Engineer: The target is a putative thiamin/hydroxymethyl pyrimidine-binding YkoF domain-containing protein from Koleobacter methoxysyntrophicus.

Target sequence: MSCQLAFYPLETKNINDAVNQVLSIIDTAPVQSETTPLNTLIFGELENIVKLLEKIASVMDKRGIKFAMQVSLSNHCGCKG

Starting nanobody, numbered sequentially along its chain: QVQLQESGGGLVQPGGSLRLSCAASGSIKNFDIEGWYRQDPGKGRELVALITSRGRANYAGSVKGRFTISRDNAKNTVYLEMSSLKPEDTAVYYCNADAYSDYHDYLDFWGQGTQVTVSS

Folding the sequences together gives this model.
């Protein structure tokens, strides 16, 4: 499975700090990832990707960081394993 | 329960160095993410540095190249090595650690804070 994630911090002066927190959360998951200036590409098993997306939302919500998040999932993997 | 204890703060001249320590005690020893945040009076906390359970470090742009985060697993302690300190680094520094103990239980822990003052 492949996932395209775009994370948009809202109502914050420290956009880079919020993005770095999300990237650190992704690093804890059993997935492969690649970050671009526009988004993060995530590759792995669907169950692990879904758990990761829930973790990102839950952690950032509990930290009081307002956000929007766009997610695209595909069963056509463009990754190299 | 988890308790985070910061130490190593203080008064230092511009260009100086400090090492902050954050020792964790209690029932949770395997944190997912640990880090340092800082706060000026009347402002929100800003990220300084994070380190993950896999050892990946991330830094705020304002401290990159000057600060280093590291972890000693045997002591369950996270360090922030601060060098080339500037007056704008003056803040209360807070240690943070989190754990995701099961599917829906996110546990987030904070220390009491340690003052770092950079003044000539």
């Amino acid at each position: 499975m492949s996932c395209q994630l775009a994370f948009y911090p809202l109502e914050t002066k420290n956009i880079n700090d919020a993005v770095n927190q999300v990237l650190s959360i992704i690093d804890t998951a059993p997935v492969q990832s690649e970050t671009t200036p526009l988004n993060t590409l995530i590759f792995g098993e669907l169950e692990n990707i879904v758990k990761l997306l829930e973790k990102i939302a839950s952690v950032m919500d509990k930290r009081g960081i307002k956000f929007a998040m766009q997610v695209s999932l595909s069963n056509h993997c463009g990754c190299k394993g | 329960q988890v308790q985070l204890q910061e130490s190593g703060g203080g008064l230092v001249q511009p260009g100086g160095s400090l090492r902050l320590s954050c020792a964790a005690s209690g029932s949770i020893k395997n944190f997912d993410i640990e880090g340092w945040y800082r706060q000026d009076p009347g402002k929100g906390r800003e990220l300084v540095a994070l380190i993950t359970s896999r050892g990946r470090a991330n830094y705020a742009g304002s401290v990159k190249g000057r600060f280093t985060i590291s972890r000693d697993n045997a002591k369950n302690t996270v360090y922030l090595e601060m060098s080339s300190l500037k007056p704008e680094d003056t803040a209360v520094y807070y240690c943070n650690a989190d754990a995701y103990s099961d599917y829906h239980d996110y546990l987030d822990f904070w220390g009491q804070g340690t003052q770092v003052t950079v003044s000539s």

Analyst: Every structure and binding effect here is computed, and none is measured.

Engineer: What do Y103G and Y106F do in the binder's CDR3?

Analyst: Neither tyrosine has known contacts, since the starting design has no reliable placement. The variant is predicted to bind more tightly and becomes the baseline. Phe106 rests against target Val59 and Lys62, with a backbone hydrogen bond to Lys62, while Gly103 makes no lasting contact. A less polar ring may suit that patch, or glycine may free the loop.

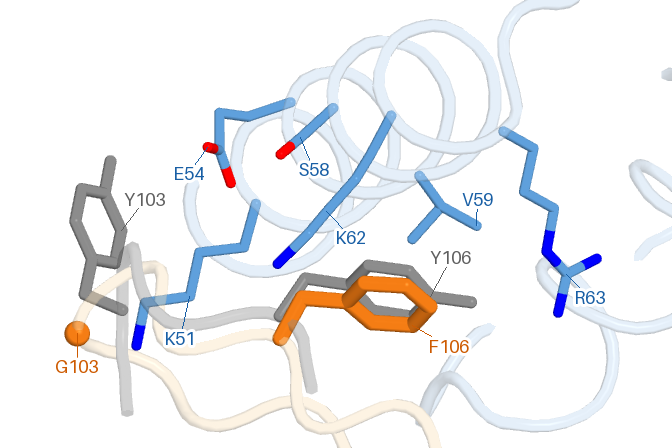
Y106F and Y103G near target Glu54, Val59 and Lys62, with old side chains gray, new ones orange and target residues blue. Each close-up shows one of several predicted models, with close polar atoms joined by dashes; the text follows the consensus of the predictions, so the two can differ.

Engineer: How about I33H with H104N?

Analyst: Ile33, in CDR1, lies against target Ser24, Ile25 and Thr28, and binder His104 touches and hydrogen-bonds to target Glu54. Predicted affinity is far lower, with no dependable pose. Polar histidine probably fits the isoleucine's niche poorly, though H104N may contribute.

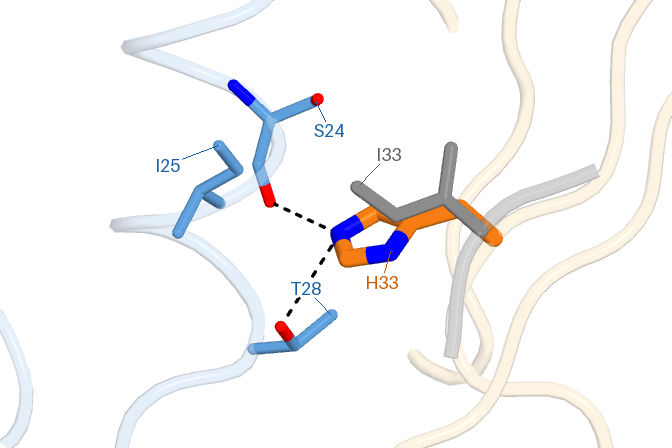
I33H beside target Ser24, Ile25 and Thr28.

Engineer: And R54V with Y100W?

Analyst: Arg54, in CDR2, leans on target Asp27 and hydrogen-bonds to the backbone of Asp27 and Ala29. Binder Tyr100 covers target Lys55 and Val59. The pair underperforms in silico, and its placement is uncertain. Valine cannot supply arginine's hydrogen bonds, and tryptophan may be too bulky.

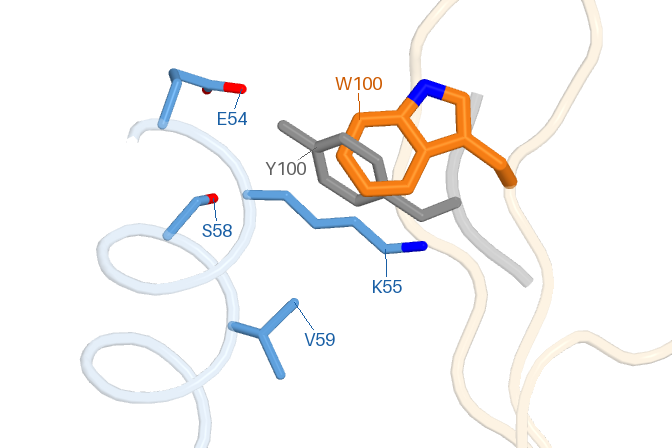
Y100W, overlaid on the baseline pose, near target Lys55 and Val59.

Engineer: What about R54Y and F106A?

Analyst: These replace the binder's arginine at target Asp27 and its ring at Val59 and Lys62. The variant is predicted to bind more weakly, without a clear pose. Alanine offers little packing surface, and tyrosine lacks arginine's multiple hydrogen-bond donors, so either could be responsible.

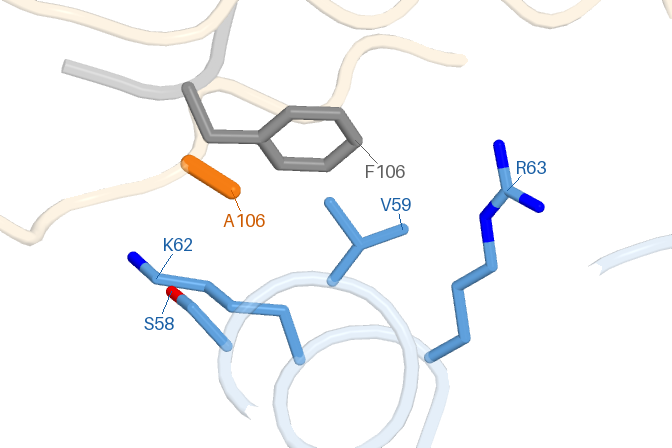
F106A near target Val59 and Lys62.

Engineer: Suppose L50S accompanies R54F?

Analyst: Both are in CDR2, where Leu50 touches target Gln21 and Arg54 reaches Asp27 and Ala29. The combination is computed to be strongly unfavorable, and no convincing pose emerges. Serine likely gives up nonpolar contact, while the phenyl ring cannot donate hydrogen bonds.

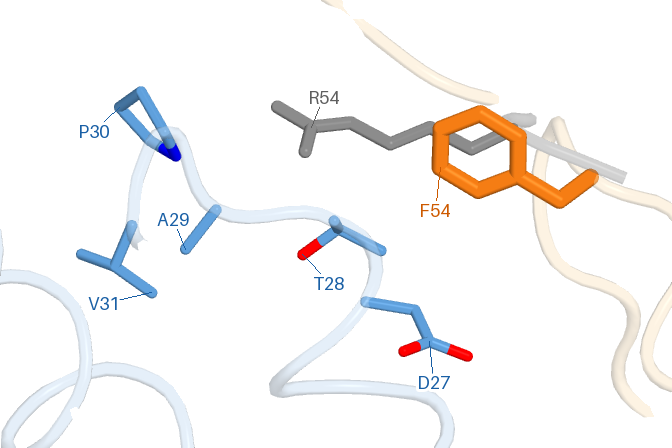
R54F beside target Asp27, Thr28 and Ala29.

Engineer: What does D32N do alone?

Analyst: Asp32, in CDR1, forms a salt bridge with target Lys55. Predicted affinity is lower, and the pose becomes unreliable. Asparagine is similar in size but neutral, which suggests the charge matters in this baseline.

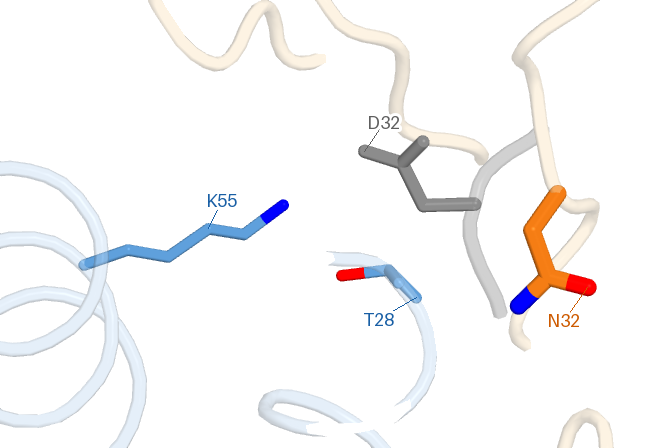
D32N near target Thr28 and Lys55.

Engineer: And D32G with N96F?

Analyst: Besides that bridging aspartate, this changes CDR3's Asn96, which only grazes target Arg63. The variant underperforms badly in silico and cannot be placed with confidence. Glycine also removes the charge, and added flexibility or the bulky phenylalanine may deepen the loss.

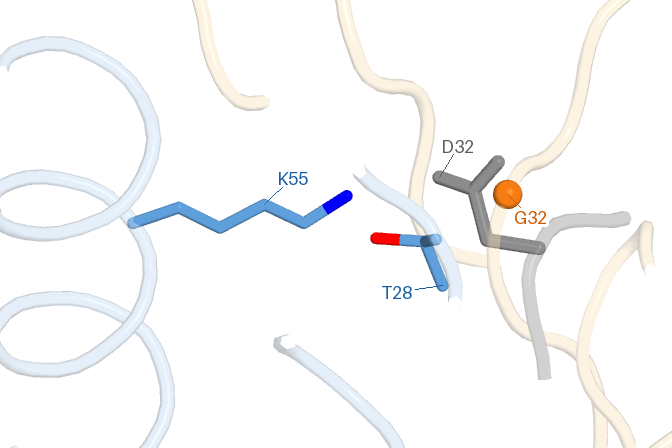
D32G near target Thr28 and Lys55.

Engineer: How does F106L fare?

Analyst: Binder Phe106 sits on target Val59 and Lys62. With leucine, the nanobody is predicted to bind more weakly and has no settled pose. Hydrophobicity alone seems insufficient, and a broad, flat ring probably covers the valine and lysine's carbon chain better.

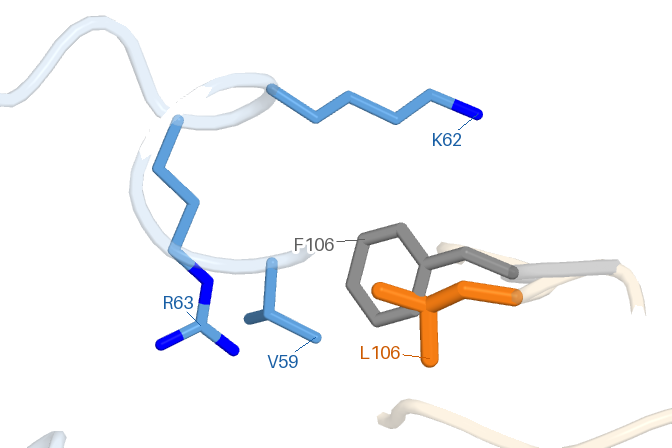
F106L, overlaid on the baseline pose, near target Val59 and Lys62.

Engineer: What about R54H with Y100S?

Analyst: Binder Arg54 engages target Asp27 and Ala29, and binder Tyr100 contacts Lys55 and Val59. The mutations are computed to be unfavorable, leaving the pose in doubt. Histidine lacks arginine's reach, and serine lacks tyrosine's surface. Arg54 looks useful, although none of these variants changes it alone.

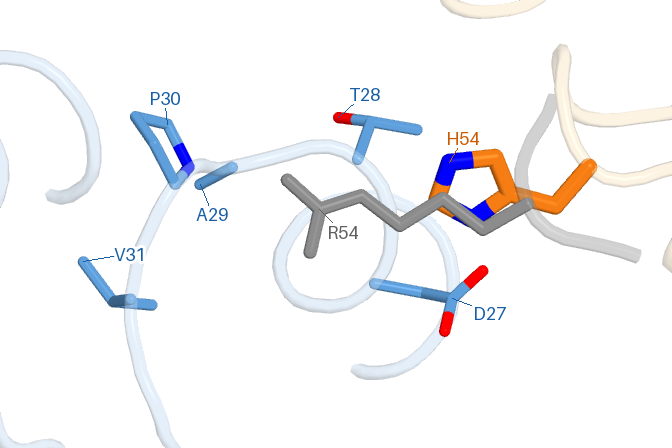
R54H beside target Asp27, Thr28 and Ala29.

Engineer: What happens with N58F?

Analyst: Asn58, in CDR2, touches target Asn20 and hydrogen-bonds to Ser24. This variant outperforms the baseline in silico and replaces it. Phe58 lies against target Leu23 and Ser24, so covering the helix's leucine apparently outweighs the lost hydrogen bond. A close approach between two negative charges, binder Glu46 and target Asp17, also disappears.

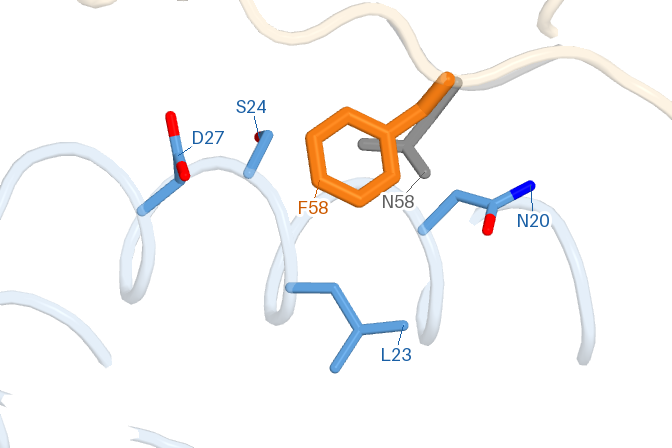
N58F beside target Asn20, Leu23 and Ser24.

Engineer: And T52V with D108G?

Analyst: CDR2's Thr52 touches target Ser24 and Asp27, hydrogen-bonding to the latter, while CDR3's Asp108 forms a salt bridge with target Arg63. Predicted affinity is lower. Val52 keeps the packing and adds Thr28 but loses the hydrogen bond, and Gly108 has no persistent partner. The extra packing apparently cannot offset the missing polar interactions.

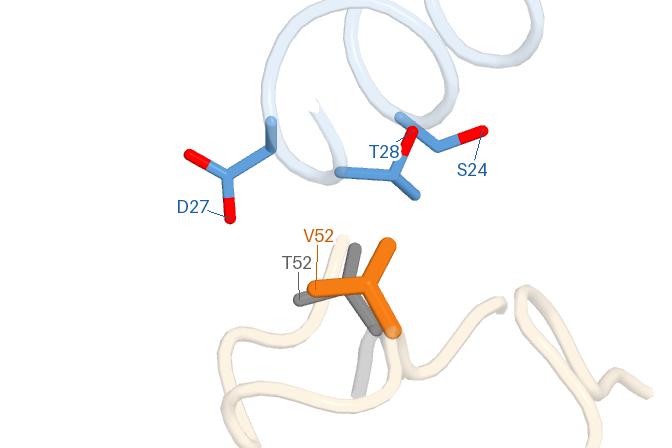
T52V beside target Ser24, Asp27 and Thr28.

Engineer: How about L50R with D108N?

Analyst: Binder Leu50 meets target Gln21, and binder Asp108 pairs with Arg63. The variant is predicted to bind much more weakly, with no trustworthy pose. Neutralizing Asp108 while adding a positive charge may be costly near the target's arginine, or the longer side chain may simply crowd Gln21.

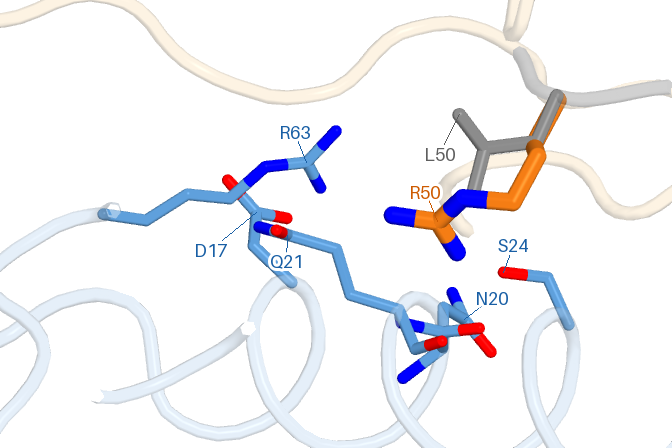
L50R, overlaid on the baseline pose, near target Gln21 and Arg63.

Engineer: What do I33L and Y100F do?

Analyst: Binder Ile33 nestles against target Ser24, Ile25 and Thr28. Binder Tyr100 covers Lys55 and Val59, and in this baseline also hydrogen-bonds to target Glu54. The pair underperforms in silico. Leu33 merely brushes Ser24, Ile25 and Arg63, while Phe100 keeps its packing without the hydrogen bond. Isoleucine's branching may fit better, though the missing hydroxyl could also count.

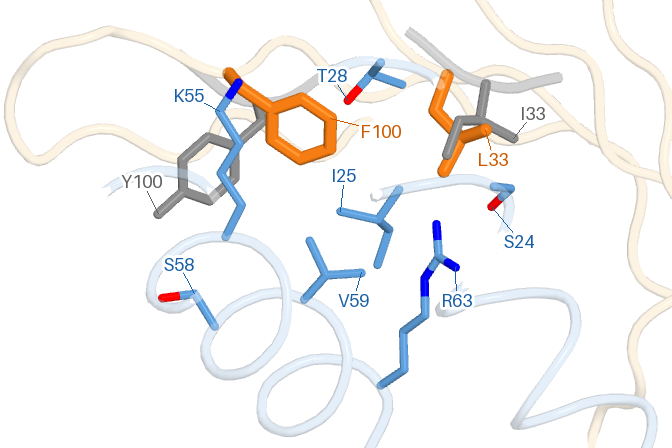
Y100F and I33L near target Ser24, Ile25, Lys55 and Val59.

Engineer: And S101L with H104P, both in CDR3?

Analyst: Ser101 has no regular partner, while His104 touches and hydrogen-bonds to target Glu54. Predicted affinity is higher, making this the baseline. Pro104 still touches Glu54 and gains a backbone hydrogen bond to target Ser58. Binder Leu101, Gly103 and Asp105 all make backbone hydrogen bonds to target Lys55, and Tyr100 reaches target Thr28. The Asp32 salt bridge and Tyr100's bond to Glu54 are lost. The loop seems to reorganize around Lys55, perhaps stiffened by proline, though neither mutation is tried alone.

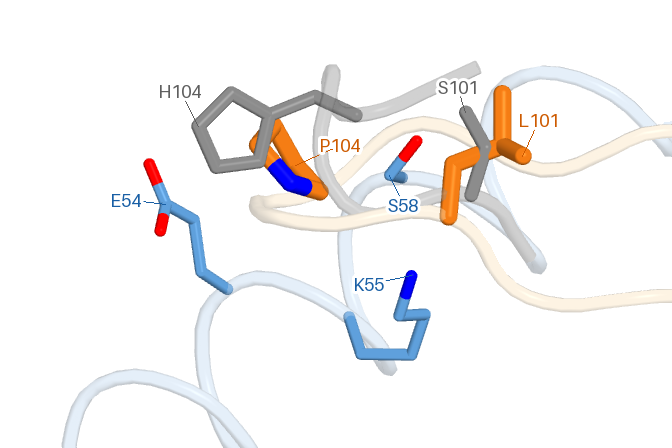
H104P and S101L near target Glu54, Lys55 and Ser58.

Engineer: What about A99R with Y100F?

Analyst: In CDR3, Ala99 lacks a consistent contact, and Tyr100 now lies on target Thr28 and Lys55. Predicted affinity is about the same, so the baseline stands. Arg99 finds no stable partner, and Phe100 keeps both contacts while adding target Ile25. The ring seems more important than its hydroxyl in this arrangement.

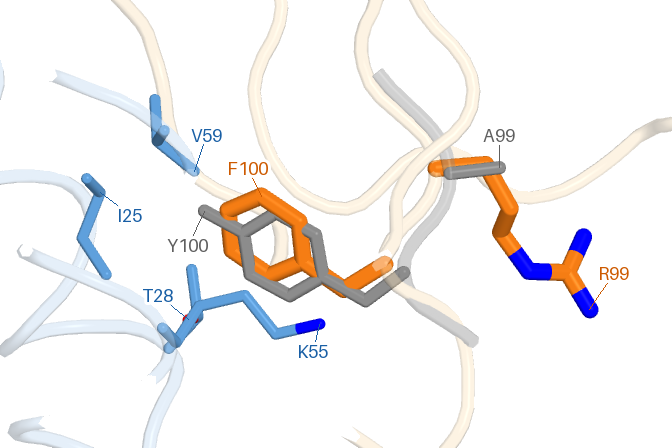
Y100F and A99R near target Ile25, Thr28 and Lys55.

Engineer: How do S53N and D98L fare?

Analyst: CDR2's Ser53 skims target Thr28, and CDR3's Asp98 forms a salt bridge with target Arg63. The variant is predicted to bind more tightly and is kept. Asn53 still only skims Thr28, while Leu98 packs against target Val59. Binder Tyr100 gains a hydrogen bond to Thr28, and binder Asp105 a salt bridge with Lys62. Trading a charge for nonpolar contact plausibly helps because Asp108 still pairs with Arg63, but the mutations' effects cannot be separated.

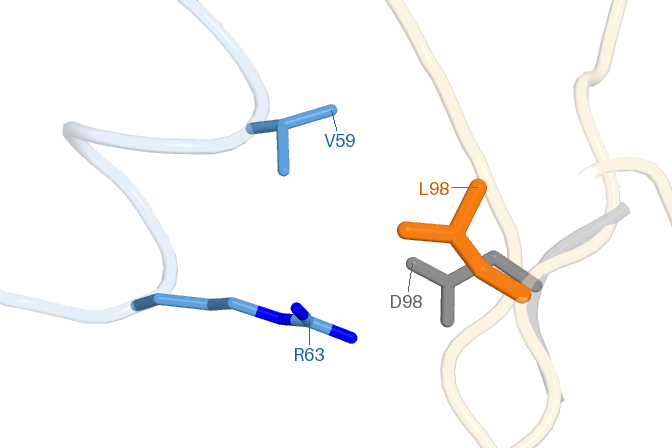
D98L near target Val59 and Arg63.

Engineer: Which design is best overall?

Analyst: That last variant, carrying S53N, N58F, D98L, S101L, Y103G, H104P and Y106F. Its predicted affinity is far higher than the starting design's, and its modelled interface is confident.

Final sequence: QVQLQESGGGLVQPGGSLRLSCAASGSIKNFDIEGWYRQDPGKGRELVALITNRGRAFYAGSVKGRFTISRDNAKNTVYLEMSSLKPEDTAVYYCNALAYLDGPDFLDFWGQGTQVTVSS

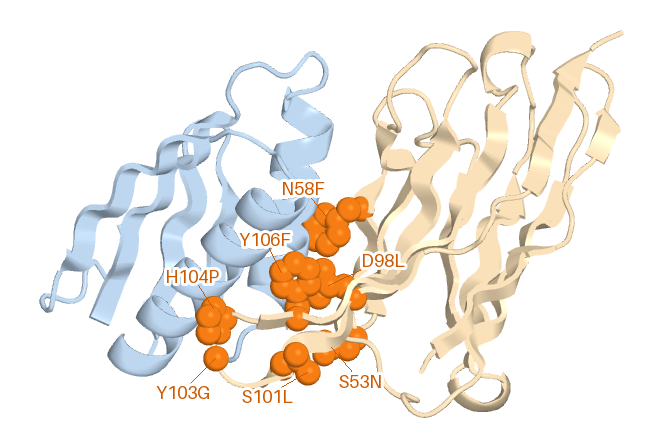
The final complex, with the target pale blue, the binder pale orange and side chains that differ from the start as orange spheres.

Engineer: So what does this target want from a binder?

Analyst: The predictions favor covering two helical stretches. Along target Asp17 to Thr28, they favor binder Phe58's ring on Leu23, branched Ile33 at Ile25, and nonpolar Leu50 at Gln21. Binder Thr52 and Arg54 supply hydrogen bonds around Asp27.

Along target Glu54 to Arg63, they favor binder Phe106 and Leu98 over Val59, a tyrosine or phenylalanine at binder position 100, and a loop containing Gly103 and Pro104 that presents its backbone to Lys55 and Ser58. Acidic binder Asp105 and Asp108 pair with target Lys62 and Arg63.

They argue against shrinking Phe106 and, less firmly because those mutations come in pairs, against replacing Ile33, Leu50, Thr52, Arg54 or Asp108. A salt bridge's value appears to depend on its surroundings: neutralizing Asp32 is computed to be unfavorable early on, yet the best design does without that bridge.